# Designing a nanobody against SarZ

Our target is SarZ, a helix-turn-helix transcriptional regulator from Desulfovibrionaceae.

Target sequence: MSYANKMVIELLRLGAYLQREGARVTREFGLAQQQFVVLVAVKEQGPVSQKAILSDLLYEKSNVSKSIARLSALGLIQTSRSVDDSRVVLCEVTEEGRDVVERCMVKMKALNEKWLQHIPEYELRQVVKVLGAIRPME

Starting nanobody: EVQLVESGGGLVQAGGSLRLSCAASGSILDSILQRWYRQAPGKQRELVASITGGGRTRYVDSVKGRFTISRDNAENTLYLQMNSLKPEDTAVYYCWDLRSVANGEEYWGQGTQVTVSS

Co-folded model of the target and the binder:
Amino acid sequence: MSYANKMVIELLRLGAYLQREGARVTREFGLAQQQFVVLVAVKEQGPVSQKAILSDLLYEKSNVSKSIARLSALGLIQTSRSVDDSRVVLCEVTEEGRDVVERCMVKMKALNEKWLQHIPEYELRQVVKVLGAIRPME
Amino acid sequence: EVQLVESGGGLVQAGGSLRLSCAASGSILDSILQRWYRQAPGKQRELVASITGGGRTRYVDSVKGRFTISRDNAENTLYLQMNSLKPEDTAVYYCWDLRSVANGEEYWGQGTQVTVSS
């Protein structure tokens, strides 16, 4: 089996694990895993358009739109029109949204660091570099 | 299922104080975010104050320095201390509690009337 095929098998196996464990953690904070990921993206990149969030997350467009609408209705993110282009709607985290995502992120980061604690930092950096270069086929 | 019951409303003269309470039927340690809203006659419901599970508070500008949101985890109760009350603070005050974004679990109290006479 080629290393490309071995890599895909490992990603599928670890992806299933991460989805289960991630959802367990985000549920403690009342969030679905995708809602958490969207909220993190808005916190890190805001003010940011929905289009830009979609291009980074590889999620279905409709699911990201639903998450943004829900988070906005609850006041965890807020939207505004871009001063440069009034057709563009920008998202940014509210103070309440920041608190929720930061508390969840503290636990998520602690679990990730514990889970991967025996892997040297330089290997983690190389893995991140390689995975970040992969683009989905259209 | 969570039930919220407000109390502490009433008639008070301008400059006076009231403390509103919102008793929850279950532990408020599970709350993601709690808020007080108010609705004056003929107006839309507006945010007054919020407190997060982490204790971060926020206030609308018209009440900053006069109102304080707080909670008592042992009594599962959310509070709004209202000082230096003005006639424009007259409204029905509602508590709100968010338990889950994922499941759409948000709860409202029935409201308590606050009337501030000049």

The site on SarZ combines a loop at G30–A32, the leucines L74 and L76, and an acidic helix carrying E95, E96 and D99, with R27 and R70 nearby. Numbering runs sequentially along each chain, without any antibody scheme. Nothing here is measured: structures and binding effects all come from a model. Each trial modifies the best nanobody so far, which we call the template.

## Trial 1: T52N and R56F

We begin in CDR2. T52 rests against the target's E96 and hydrogen-bonds to D99, while R56 forms salt bridges with E95 and E102. Relative to the template, predicted binding deteriorates sharply. No reliable pose emerges, so we cannot tell which substitution is responsible.

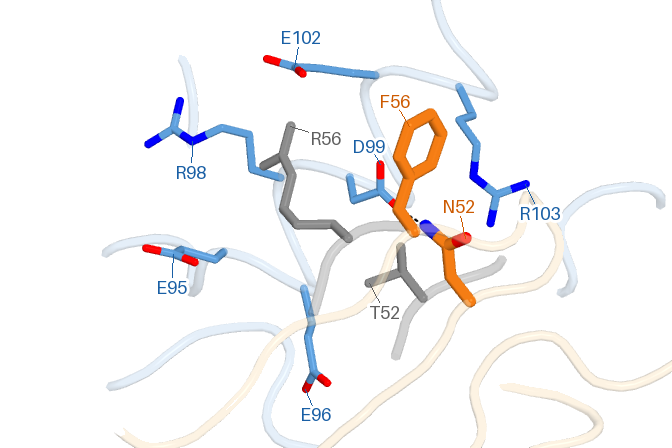
T52N and R56F near target E95, E96, D99 and E102, with old side chains gray, new ones orange and target residues blue. Each close-up shows one of several predicted models, with close polar atoms joined by dashes; the text counts only contacts that most of the models share.

## Trial 2: S50K and G53Y

Also in CDR2, S50 hydrogen-bonds to the target's E96, and G53 grazes D99 and R103. In our computational screen, the pair is predicted to weaken binding greatly. The complex becomes uncertain. Lysine might seem a natural partner for glutamate, but opposite charges help only if the side chain fits.

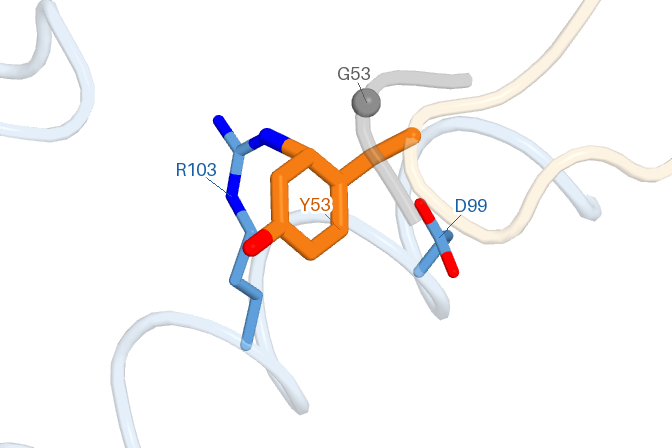
G53Y beside target D99 and R103.

## Trial 3: S100Y and V101P

In CDR3, S100 brushes the target's G30. V101 makes a backbone hydrogen bond with G30 and nestles against L31 and L74. The predicted effect on binding is strongly negative, with no dependable pose. Proline lacks an amide hydrogen and may disturb that backbone pairing, though the tyrosine could also contribute.

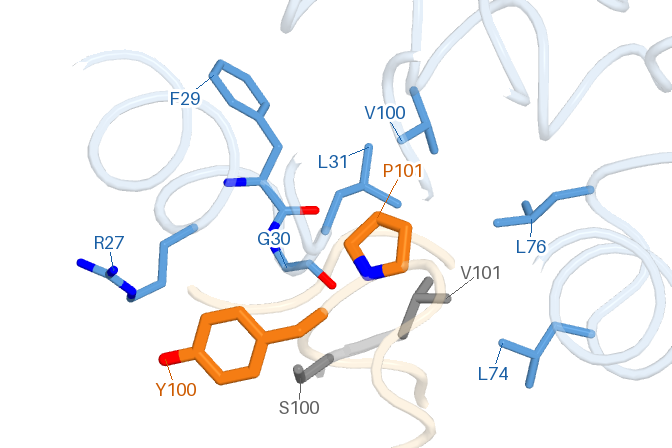
S100Y and V101P, overlaid on the template's pose, near target G30, L31 and L74.

## Trial 4: V101W

Now the valine between the target's L31 and L74 changes alone. With V101W introduced, modelled affinity falls steeply, and the nanobody finds no convincing position. Tryptophan is hydrophobic too, so its size is the likely problem.

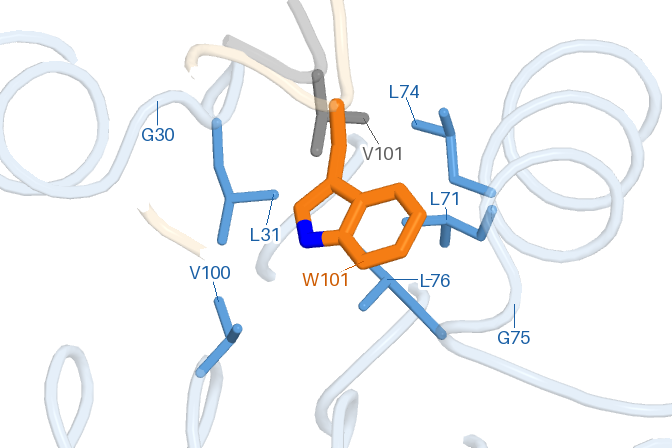
V101W, overlaid on the template's pose, among target L31, L71, L74 and L76.

## Trial 5: L33K and G54K

L33, in CDR1, leans on the target's E96, and the backbone of G54, in CDR2, hydrogen-bonds to D99. If both become lysine, binding is expected to weaken severely. No clear complex forms. Even beside acidic residues, added charge apparently cannot replace the original fit.

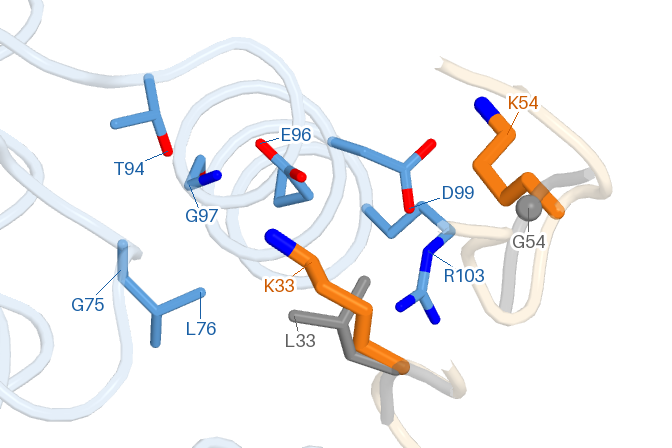
L33K and G54K, overlaid on the template's pose, near target E96 and D99.

## Trial 6: A102M and G104I

In CDR3, A102 hydrogen-bonds through its backbone to the target's G30 and Q35, and touches L31 and A32. G104 only skims R70. Against the template, computed binding deteriorates badly. The pose is unresolved; either larger hydrophobic side chain might displace the loop.

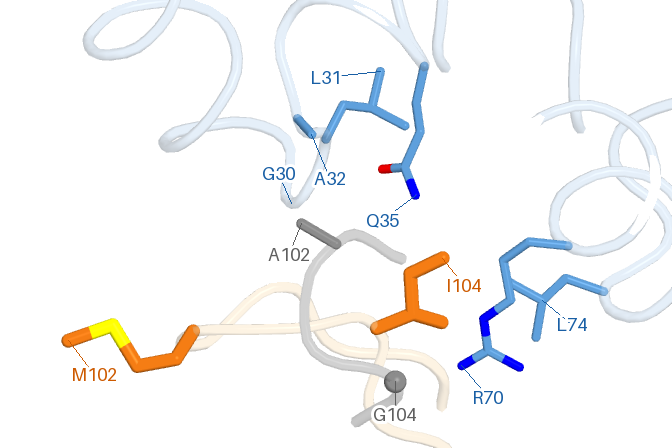
A102M and G104I, overlaid on the template's pose, near target G30, A32, Q35 and R70.

## Trial 7: S50A and G53H

We return to S50, bonded to the target's E96, and G53, at the edge of D99 and R103. Our screen predicts essentially unchanged binding, so the template stays. A50 loses the hydrogen bond, while H53 settles against the target's R103. The binder's V101 also reaches target L76, and its A102 backbone bonds to R70. Gains and losses may cancel.

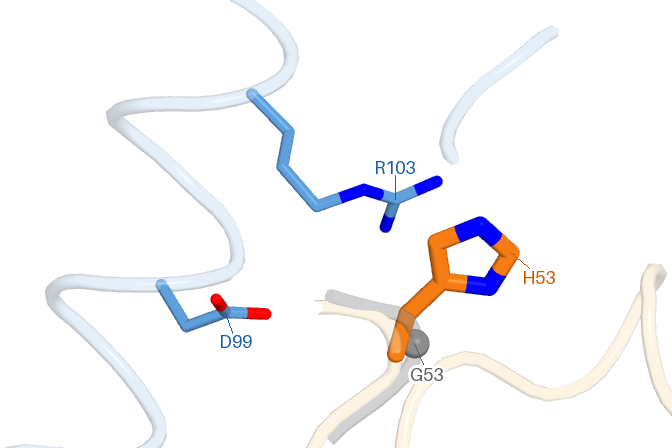
G53H beside target D99 and R103.

## Trial 8: R35Y and G104L

The binder's R35 hydrogen-bonds to the backbone of target L74 and forms a salt bridge with E96. G104 lies lightly against target R70. The computed effect on binding is heavily negative, leaving no trustworthy pose. Losing an arginine that links two parts of the site could explain this, but so could the leucine.

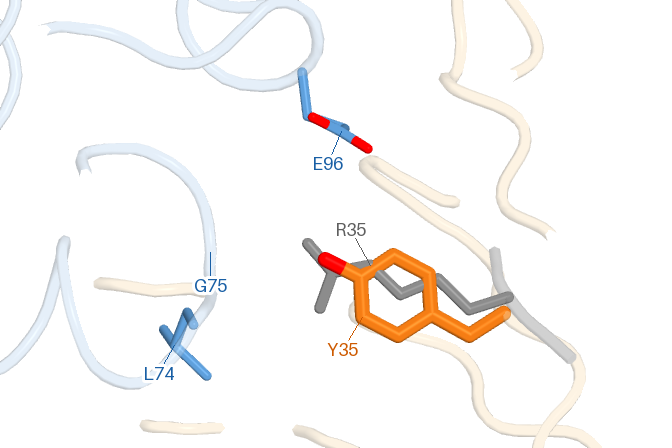
R35Y near target L74, G75 and E96.

## Trial 9: L33N and G53A

L33 lies against the target's E96, while G53 scarcely meets D99 and R103. With these substitutions introduced, predicted affinity drops a long way, and the binding mode is unclear. Since position 53 accommodated histidine, alanine's bulk is an unlikely cause; losing leucine's hydrophobic surface seems more plausible.

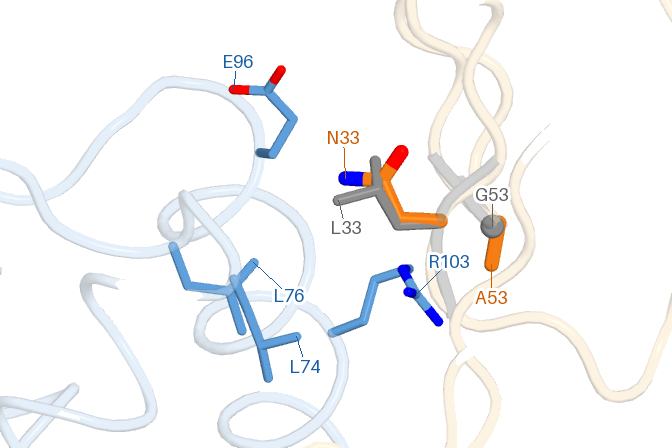
L33N and G53A, overlaid on the template's pose, near target L76, E96 and R103.

## Trial 10: I32Y

I32, in CDR1, sits against the target's F29, G30 and V100. If it becomes tyrosine, the model expects binding to weaken dramatically. It cannot place the nanobody with confidence, which suggests that this hydrophobic patch suits a compact side chain better than a long, polar-tipped ring.

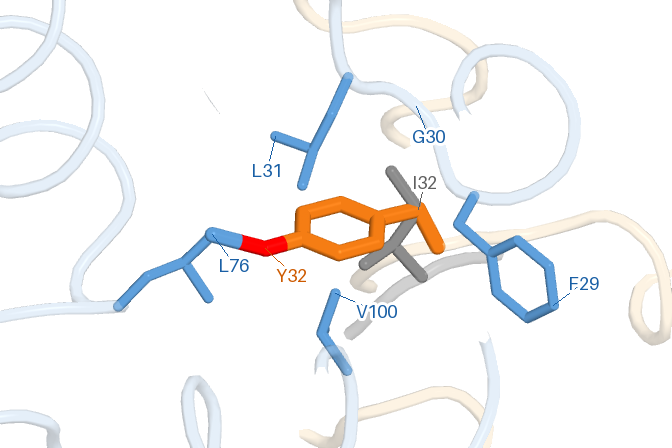
I32Y near target F29, G30 and V100.

## Trial 11: L33Y and V101R

Here we replace L33, which contacts the target's E96, and V101, which contacts G30, L31 and L74. Compared with the template, modelled binding deteriorates drastically. No credible pose remains. Burying arginine among leucines is probably costly, although the tyrosine may share the blame.

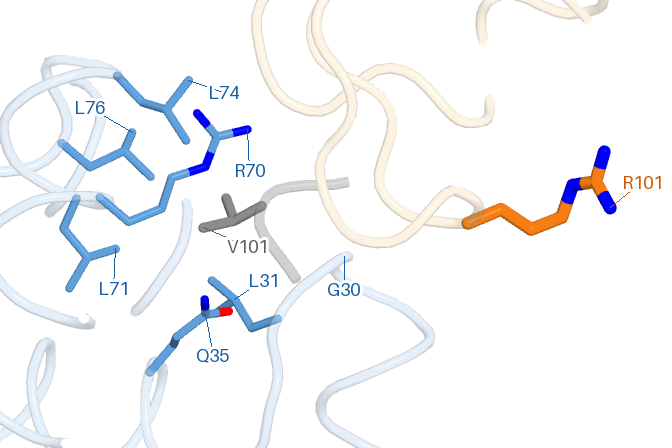
V101R, overlaid on the template's pose, among target L31, L71, L74 and L76.

## Trial 12: S50N and R56Y

S50 hydrogen-bonds to the target's E96. R56 pairs with E95 and E102, but also sits near the like-charged R98. In our screen, these substitutions are predicted to strengthen binding, and both enter the template.

N50 keeps the hydrogen bond and adds packing against target E96. Y56 trades the salt bridges for packing on target E95, and the binder's L33 reaches target L76. Closer fit and less repulsion may both help. The salt bridges appear dispensable, which casts some suspicion on T52N in trial 1.

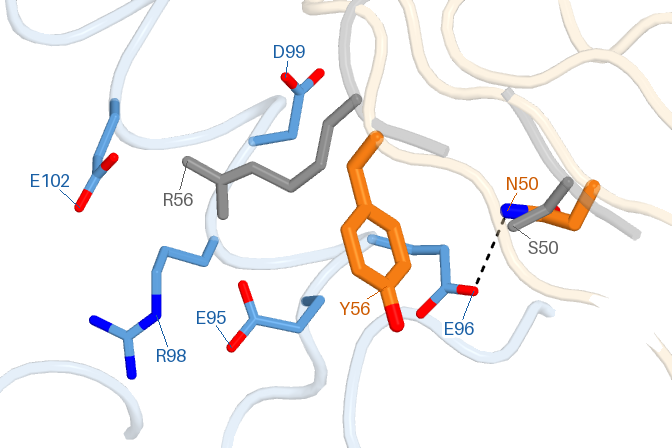
S50N and R56Y near target E95, E96, R98 and E102.

## Trial 13: T57I and N103D

Neither T57, in CDR2, nor N103, in CDR3, touches the target consistently. The predicted effect on binding is positive, and we carry both forward. D103 forms a salt bridge with the target's R27, and the binder's Y56 now also lies against E96. The new charge pair is a plausible cause, but I57, though still without steady contact, could act indirectly.

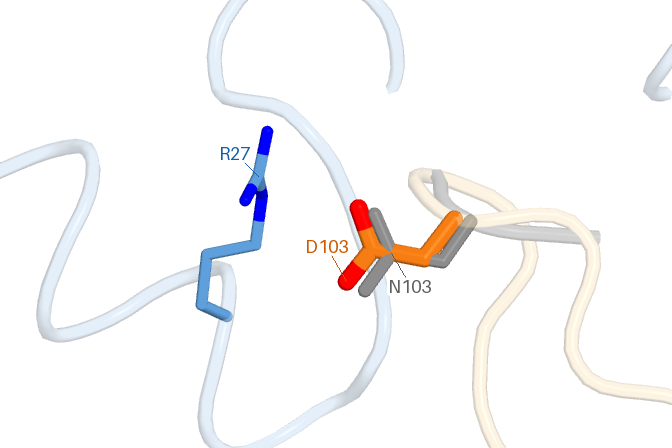
N103D beside target R27.

## Trial 14: I32P and Y56K

I32 covers the target's F29, G30 and V100, and Y56 rests on E95 and E96. With proline and lysine introduced, computed affinity plunges, and no pose is well supported. Proline may distort CDR1, while lysine gives up the ring's packing; we cannot separate the two.

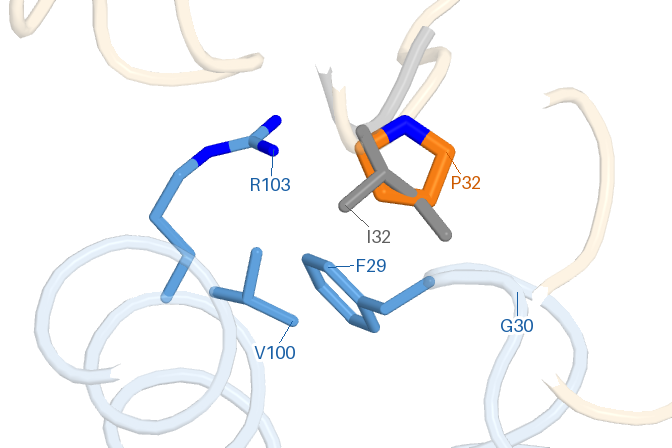
I32P near target F29, G30 and V100.

## Trial 15: G104N

G104 makes only glancing contact with the target's R70. If asparagine is introduced, binding is predicted to improve, and the substitution joins the template. N104 hydrogen-bonds to that arginine, which likely explains the gain. So there is room for a side chain here, and a polar one may suit it better than the isoleucine or leucine we saw in pairs.

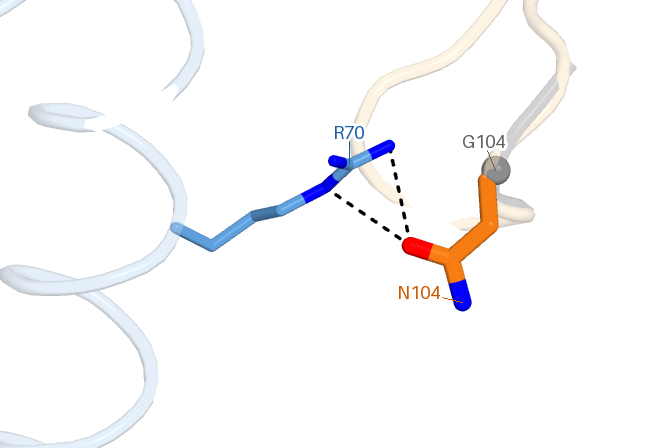
G104N beside target R70.

## Trial 16: G55D

G55, in CDR2, just grazes the target's D99. Relative to the template, predicted binding stays about the same, so we keep glycine. D55 hardly touches the target either, probably leaving it too distant to attract or repel much.

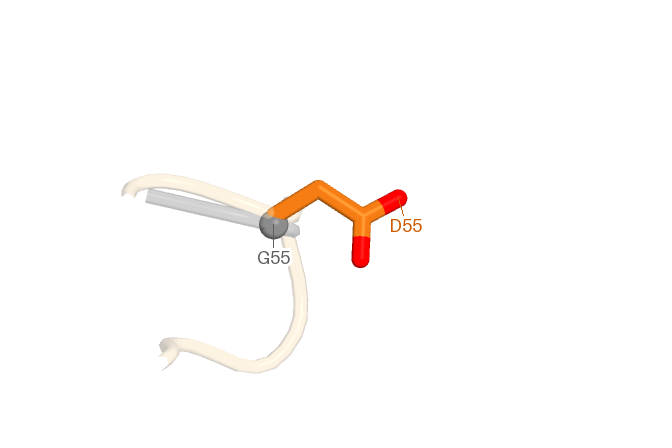
G55D, with no target residue close enough to be drawn.

## What SarZ asks of a binder

The best design comes from trial 15 and carries S50N, R56Y, T57I, N103D and G104N. It is predicted to bind far better than the starting nanobody, with moderate confidence in its interface.

Final nanobody: EVQLVESGGGLVQAGGSLRLSCAASGSILDSILQRWYRQAPGKQRELVANITGGGYIRYVDSVKGRFTISRDNAENTLYLQMNSLKPEDTAVYYCWDLRSVADNEEYWGQGTQVTVSS

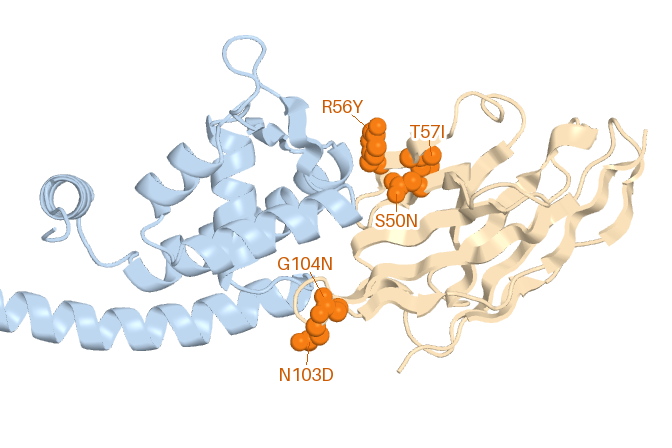
The final complex, with SarZ pale blue, the nanobody pale orange and side chains that differ from the start as orange spheres.

The predictions favor compact hydrophobic side chains at the core: binder I32 against target F29 and V100, L33 against L76 and E96, and V101 against L31 and L74. The binder's W96 and L98 also cover target L74, and its R35 bonds to that residue's backbone. Backbone hydrogen bonds from binder V101 and A102 hold the target's G30.

Along the acidic helix, they favor close packing and hydrogen bonds, from binder N50, T52, G54 and Y56, with R58 supplying a salt bridge to target E96. At the basic edge, they favor acidic or polar partners: binder D103 for target R27, and N104 and E106 for R70.

They disfavor large aromatics at binder positions 32 and 101. More tentatively, because these came in pairs, they argue against proline at those positions, hydrophobic side chains at 104, and lysines added merely to match the target's negative charge.